Biochemist: The target is UPF0102 protein AA637_01810 from Cyanobacterium: MITLGELGEKIVSTWLEPQNYQILHHRWHCRWGEIDLIALDSNNSELVFIEVKTRKPQNWDQNGLEALNINKQKKIYTTAQIFLSKNPLWQNYNCRFDLILSTYIIRKNNSNQGSIKILNSNQIMYKNHIFTIKDHLKNVL

The starting nanobody, numbered sequentially like the target: QVQLQESGGGLVQPGGSLRLSCAASGTIFKYYPMGWYRQAPGKERELVASISIDGWANYAESVEGRFTISRDNVKNTLYLQMNSLKPEDTAMYYCRDKVRKSWGQGTQVTVSS

Modelled complex:
């Protein structure tokens, strides 16, 4: 059974691929932290370290959106540096850190049977869940 | 400088199964994301499935639940298991190194009675 967080990461990866992102790793980790997605943005040849947050729409305080926990920022940065030290093929790429925010609703009836379906430019359906990509915040660190 | 060779295509009845293989040579296969693409007559080449370095897979809506992409980094081989095949799956299938943007020559899959 896939958690909501992991499902959100899957949805984001599916949303990114048509935009010329190549997913390199999912949940790459070391002892100091974990990065939800590592991707190559083929549009400008940047290595992108991506944090994904998925929340219910009724949390409107979270629509104010800019609260990236400073401890999480430090963990992401340290984990990315360790990734680069262990992966020389990517050490010379320009790097950036992105935050992607999604929300979801649950629809009765008409759920698809385990297929991920892109509905439009920012909405993706999986089973009875419709996810909306609320923001793609680039270069947040 | 990567050479990719697809195999395993053929003629199959609707509902049948095929397993496609892509052998990679002259490359460090295990460090690159890979994908399977297909092109039906008169259509654009489309992504069918992709797989990350660590095995995380994504699928086109039309094949999810029926197709499974996998990789064997010891044999330097990419696979596509194709189940519950439909006539709409008829196409030339290509493997691709998604970072170095290399293509194979393709293998034909034809689904018809």
């Amino acid at each position: 059974m896939i958690t909501l967080g992991e499902l959100g990461e899957k949805i984001v990866s599916t949303w990114l691929e048509p935009q010329n992102y190549q997913i390199l790793h999912h949940r790459w980790h070391c002892r100091w932290g974990e990065i939800d997605l590592i991707a190559l943005d083929s549009n400008n040849s940047e290595l992108v370290f991506i944090e994904v947050k998925t929340r219910k729409p009724q949390n409107w305080d979270q629509n104010g959106l800019e609260a990236l926990n400073i401890n999480k920022q430090k963990k992401i940065y340290t984990t990315a540096q360790i990734f680069l030290s262990k992966n020389p093929l990517w050490q010379n790429y320009n790097c950036r850190f992105d935050l992607i925010l999604s929300t979801y609703i649950i629809r009765k009836n008409n759920s698809n049977q385990g297929s991920i379906k892109i509905l439009n430019s920012n909405q993706i359906m999986y089973k009875n869940h419709i996810f909306t990509i609320k923001d793609h915040l680039k270069n947040v660190l | 400088q990567v050479q990719l060779q697809e195999s395993g295509g053929g003629l199959v009845q609707p509902g049948g199964s095929l397993r496609l293989s892509c052998a990679a040579s002259g490359t460090i296969f295990k460090y690159y994301p890979m994908g399977w693409y297909r092109q039906a007559p008169g259509k654009e080449r489309e992504l069918v499935a992709s797989i990350s370095i660590d095995g995380w897979a994504n699928y086109a809506e039309s094949v999810e639940g029926r197709f499974t992409i996998s990789r064997d980094n010891v044999k330097n081989t990419l696979y596509l298991q194709m189940n519950s095949l439909k006539p709409e799956d008829t196409a030339m299938y290509y493997c691709r190194d998604k970072v170095r943007k290399s293509w194979g020559q393709g293998t034909q899959v034809t689904v018809s009675s």

Structural biologist: All structures and outcomes here are computed, with no measurements behind them.

Biochemist: What does S52F + D54G do in the binder's CDR2?

Structural biologist: The modelled interaction gets much weaker. Originally, S52 lies against target I23 and L24, while D54 hydrogen-bonds to target H25 and the H26 backbone. The variant has no reliable placement. Phenylalanine may crowd the site, and glycine lacks a side chain for those bonds.

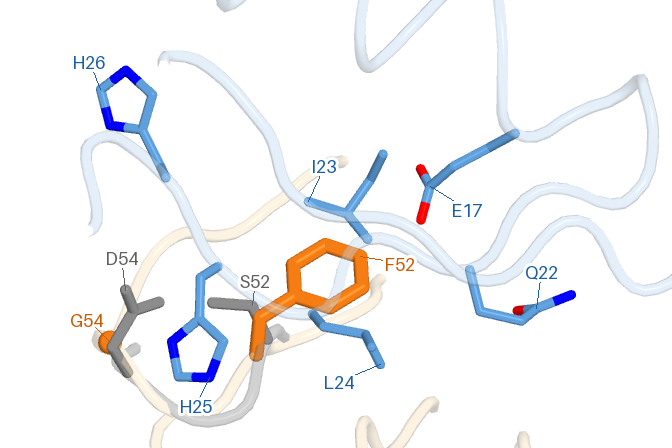
S52F + D54G overlaid on the earlier pose near target E17 and Q22 through H26, with old side chains gray, new ones orange and target residues blue. The close-ups each come from a single predicted structure, whose polar contacts are dashed; some don't hold up in repeat predictions, and the text doesn't count them.

Biochemist: And I53L + K98N?

Structural biologist: That is expected to hurt badly. Binder I53 pairs backbones with target L24 and touches L24 and H25. In CDR3, K98 forms a salt bridge with target E17 and a hydrogen bond with Q22. Short, neutral asparagine cannot supply that bridge, which may explain the uncertain docking, though leucine could contribute.

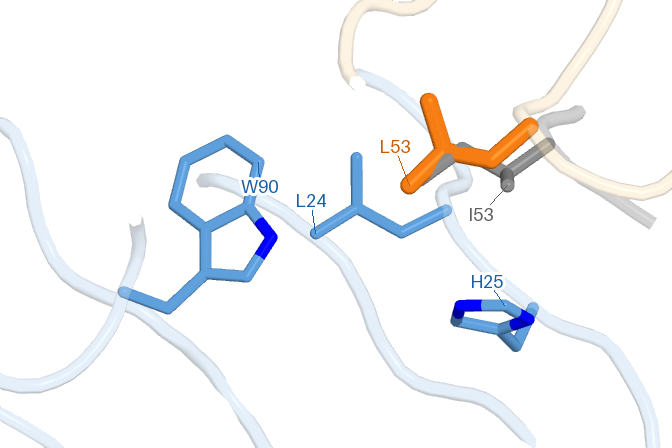
I53L beside target L24, H25 and W90.

Biochemist: How does I28D + F29I fare in CDR1?

Structural biologist: It is superior by the score and becomes the best design so far. Neither position touches the target consistently before or after, so contacts do not explain the gain.

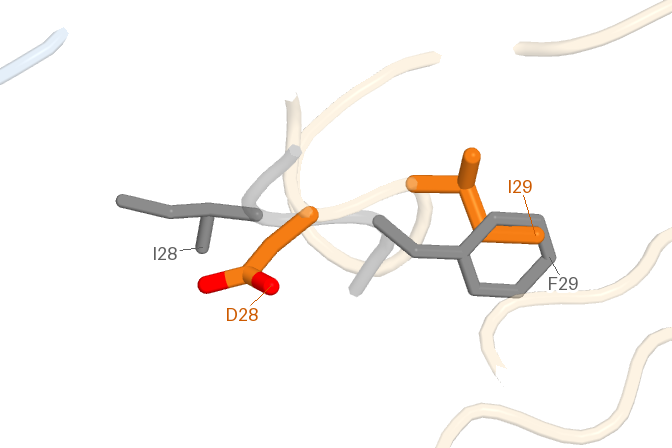
I28D + F29I, with no target residue close enough to show.

Biochemist: What about adding G55D + W56F in CDR2?

Structural biologist: This is predicted to be helpful, and both edits carry forward. Position 55 has no persistent contact either way. W56 lies against target K10, S13, I23, H26 and L37; phenylalanine keeps K10, S13 and H26. A smaller ring evidently suffices, but either edit could supply the gain.

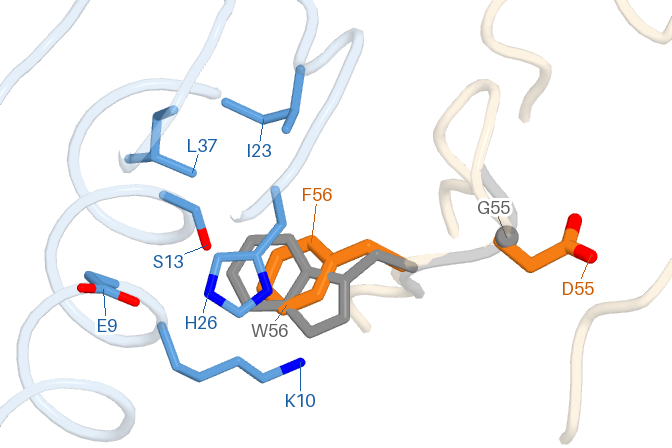
G55D + W56F with target E9, K10, S13, I23, H26 and L37.

Biochemist: Where does S52M + K98M leave things?

Structural biologist: Far inferior by the score to the best design so far, with no dependable binding arrangement. Methionine is long like lysine but has no charge to pair with target E17. At 52, it may be too bulky where serine meets target I23 and L24.

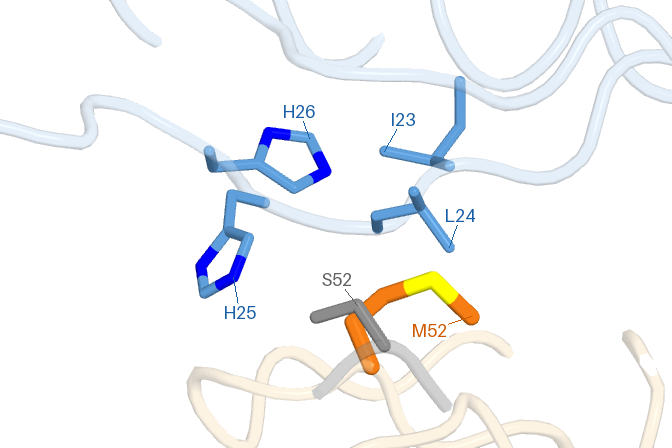
S52M near target I23, L24, H25 and H26.

Biochemist: Suppose the edits are I53R + F56E?

Structural biologist: They are predicted to be very harmful. I53 now nestles against target W90 as well as L24 and H25, and F56 covers target K10, S13 and H26. The variant finds no convincing position, perhaps because burying charges in place of hydrophobic side chains costs favorable contact with water.

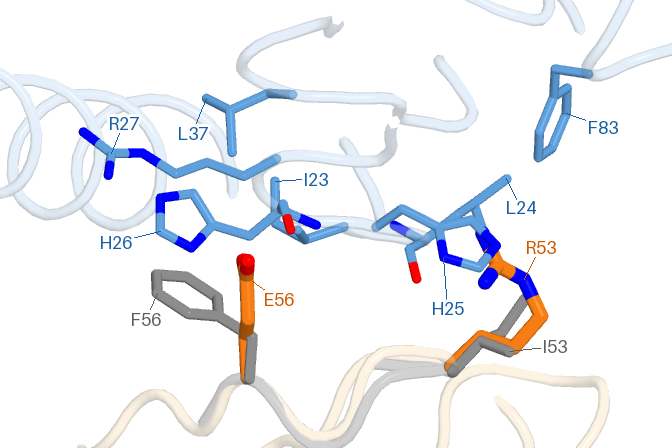
I53R + F56E overlaid on the earlier pose, with target I23 through R27, L37 and F83.

Biochemist: In CDR1, what comes of Y31F + Y32G?

Structural biologist: The modelled interaction weakens sharply. Y31 only grazes target L89 and W90, and phenylalanine grazes just L89. Y32 rests on L89, whereas glycine makes no lasting contact, and binder I53 also loses target W90. Removing the ring at 32 plausibly loosens this hydrophobic patch, although the edits are not separated.

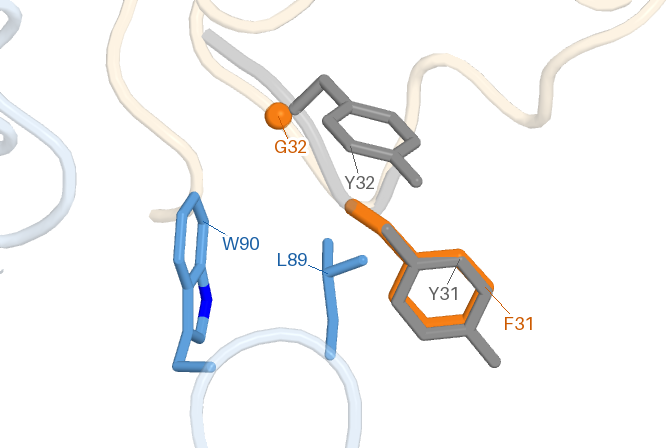
Y31F + Y32G beside target L89 and W90.

Biochemist: What happens with S50Y + K101R?

Structural biologist: The pair is expected to hurt considerably. In CDR2, S50 hydrogen-bonds to target E17, while K101 in CDR3 merely brushes target S42. The variant cannot be placed with confidence. I suspect the bulky tyrosine more, since its hydroxyl would sit much farther out than serine's.

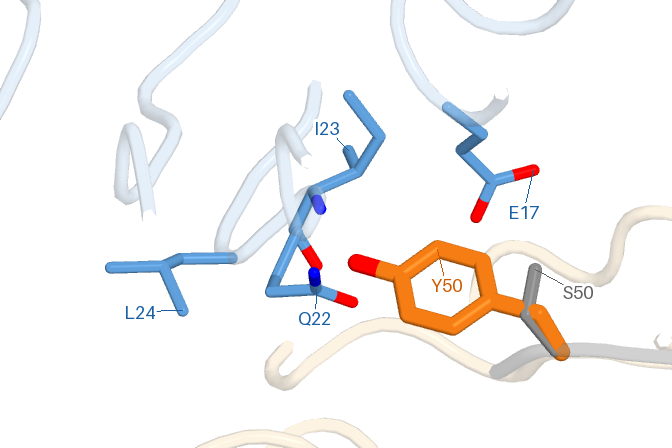
S50Y overlaid on the earlier pose, with target E17, Q22, I23 and L24.

Biochemist: And F56N alone?

Structural biologist: It is much inferior by the score, and the complex becomes uncertain. This time one edit is responsible. Small, polar asparagine probably cannot replace the broad ring surface against target K10, S13 and H26.

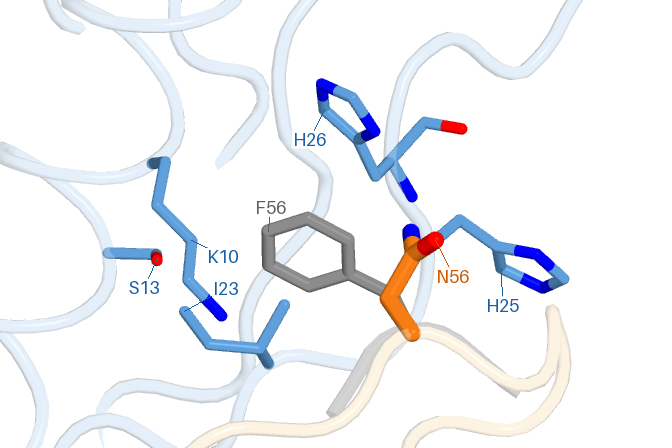
F56N overlaid on the earlier pose, with target K10, S13, I23, H25 and H26.

Biochemist: What is the effect of Y31D?

Structural biologist: The modelled interaction gets stronger, making this the best design so far. Tyrosine only skims target L89 and W90, while aspartate settles against L89. The shorter side chain may fit better, but no salt bridge or hydrogen bond to the target appears to explain a preference for its charge.

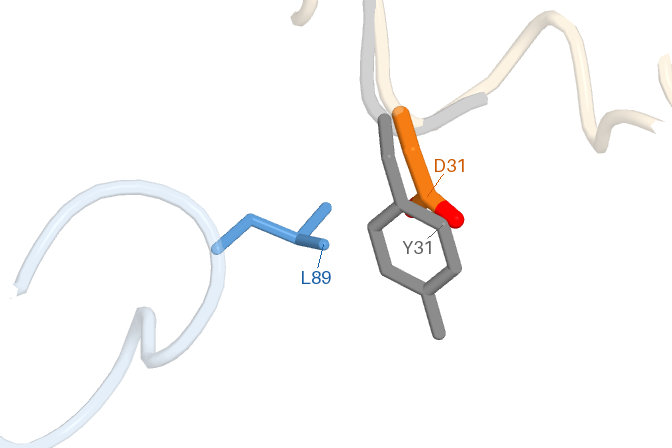
Y31D next to target L89.

Biochemist: From there, what does D31N + N58D give?

Structural biologist: A variant far inferior by the score, with no trustworthy pose. D31 touches target L89, and N58 in CDR2 hydrogen-bonds to target K10, S13 and E17. Aspartate at 58 loses the amide donor and puts negative charge beside E17. That repulsion is a likely cause, though D31N may contribute.

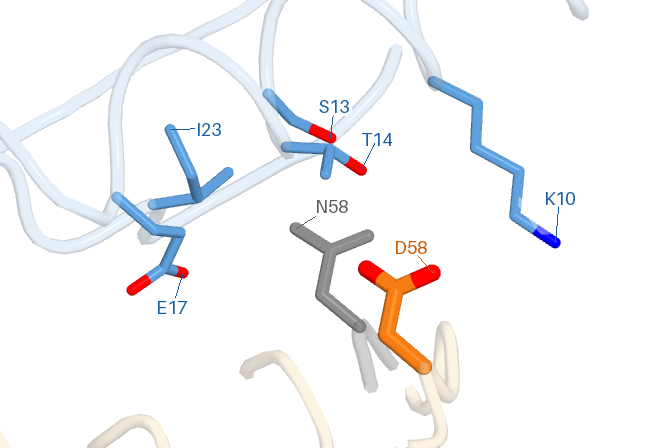
N58D among target K10, S13, T14, E17 and I23.

Biochemist: How about S50H + D54E?

Structural biologist: These edits are predicted to be strongly harmful, leaving the docking unresolved. Histidine is much larger than the serine that bonds to target E17. Glutamate keeps D54's charge, but its extra carbon may spoil the fit against target H25 and the bond to the H26 backbone.

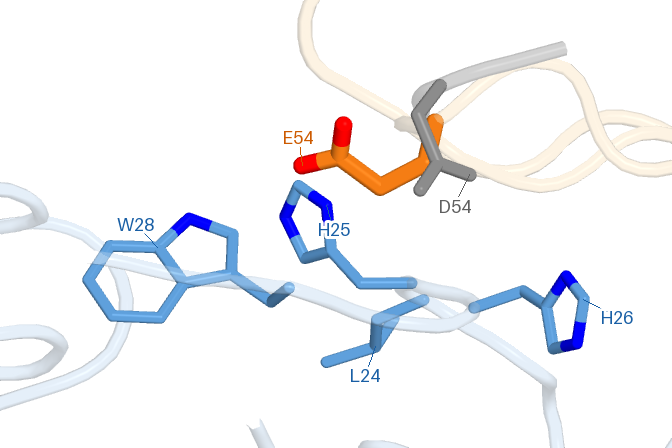
D54E overlaid on the earlier pose, with target L24, H25, H26 and W28.

Biochemist: What does F56S do?

Structural biologist: It is expected to hurt greatly, and no clear pose emerges. Serine offers little surface to target K10, S13 and H26. Since tryptophan and phenylalanine both sit there, while asparagine and serine each disrupt the model, I infer that a large ring matters.

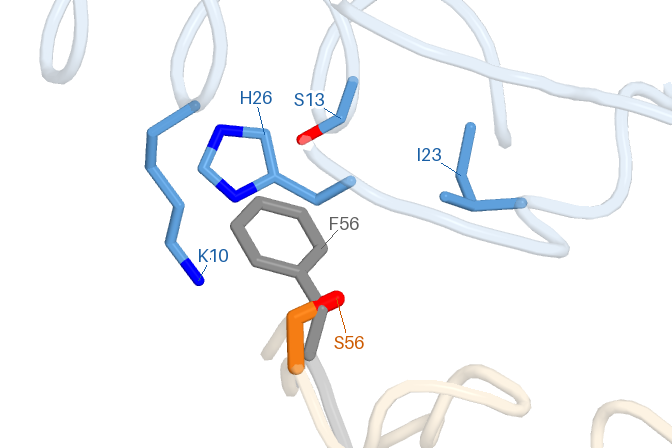
F56S overlaid on the earlier pose, with target K10, S13, I23 and H26.

Biochemist: And the combination S52N + I53D?

Structural biologist: The modelled interaction becomes far weaker, with the nanobody's placement in doubt. Asparagine needs more room than serine against target I23 and L24. Aspartate brings charge to where isoleucine meets target L24, H25 and W90, and might unsettle the backbone pairing with L24. Either could be responsible.

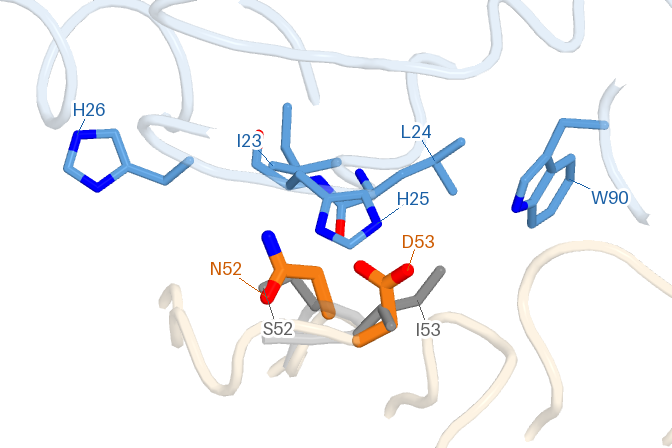
S52N + I53D overlaid on the earlier pose, with target I23 through H26 and W90.

Biochemist: How does S50V compare?

Structural biologist: It is inferior by the score. Valine still touches target E17 but has no hydroxyl to hydrogen-bond with it, and binder N58 loses its own bond to E17 too. Serine therefore seems to support a small polar network around that glutamate.

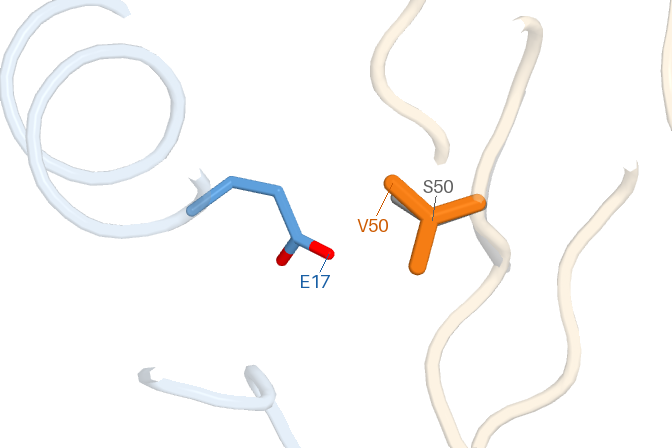
S50V beside target E17.

Biochemist: What about D31V + D54Q?

Structural biologist: They are predicted to be very harmful, and the binding geometry is left undefined. Valine replaces the aspartate against target L89. Glutamine is longer than D54 and neutral, so it may serve target H25 and the H26 backbone poorly. Their separate effects are unknown.

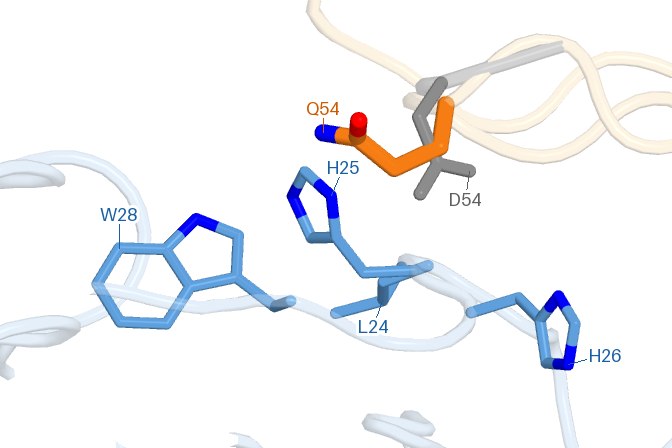
D54Q overlaid on the earlier pose, with target L24, H25, H26 and W28.

Biochemist: Which design comes out best overall?

Structural biologist: The one carrying I28D + F29I + Y31D + G55D + W56F. It is far superior by the score to the start, and its predicted interface is confident.

Its sequence is: QVQLQESGGGLVQPGGSLRLSCAASGTDIKDYPMGWYRQAPGKERELVASISIDDFANYAESVEGRFTISRDNVKNTLYLQMNSLKPEDTAMYYCRDKVRKSWGQGTQVTVSS

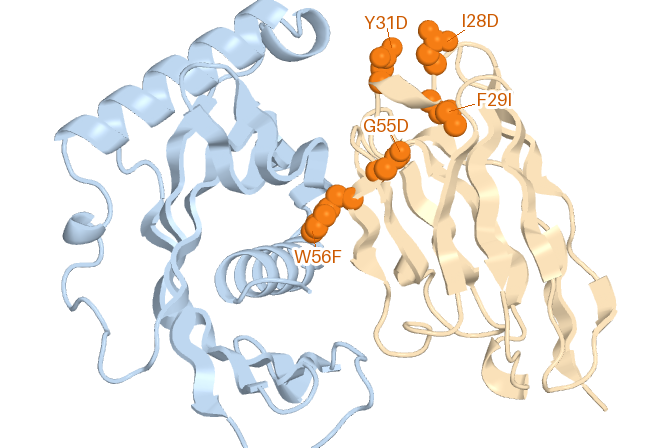
The final complex, with the target pale blue, the binder pale orange and side chains differing from the start as orange spheres.

Biochemist: So what does this target want from a binder?

Structural biologist: The predictions favor a CDR2 fitted along the target strand from I23 to H26: small S52, hydrophobic I53 pairing backbones with target L24, and short D54 reaching the target's H26 backbone. Position 56 favors an aromatic ring against target K10, S13 and H26.

On the target helix, E17 favors hydrogen bonds from binder S50 and N58 and a positive charge from K98. At the hydrophobic patch, binder D31 meets target L89, while Y32, I53 and V99 meet target W90. Binder P33 adds contact with target L24, and framework E61 and E64 touch target K117 and S115.

The predictions argue against small polar residues at 56 and losing serine's hydroxyl at 50. Less certainly, because those edits come in pairs, they discourage bulk at 50 or 52, charge at 53, changing D54, an acid at 58, and removing Y32's ring or K98's charge.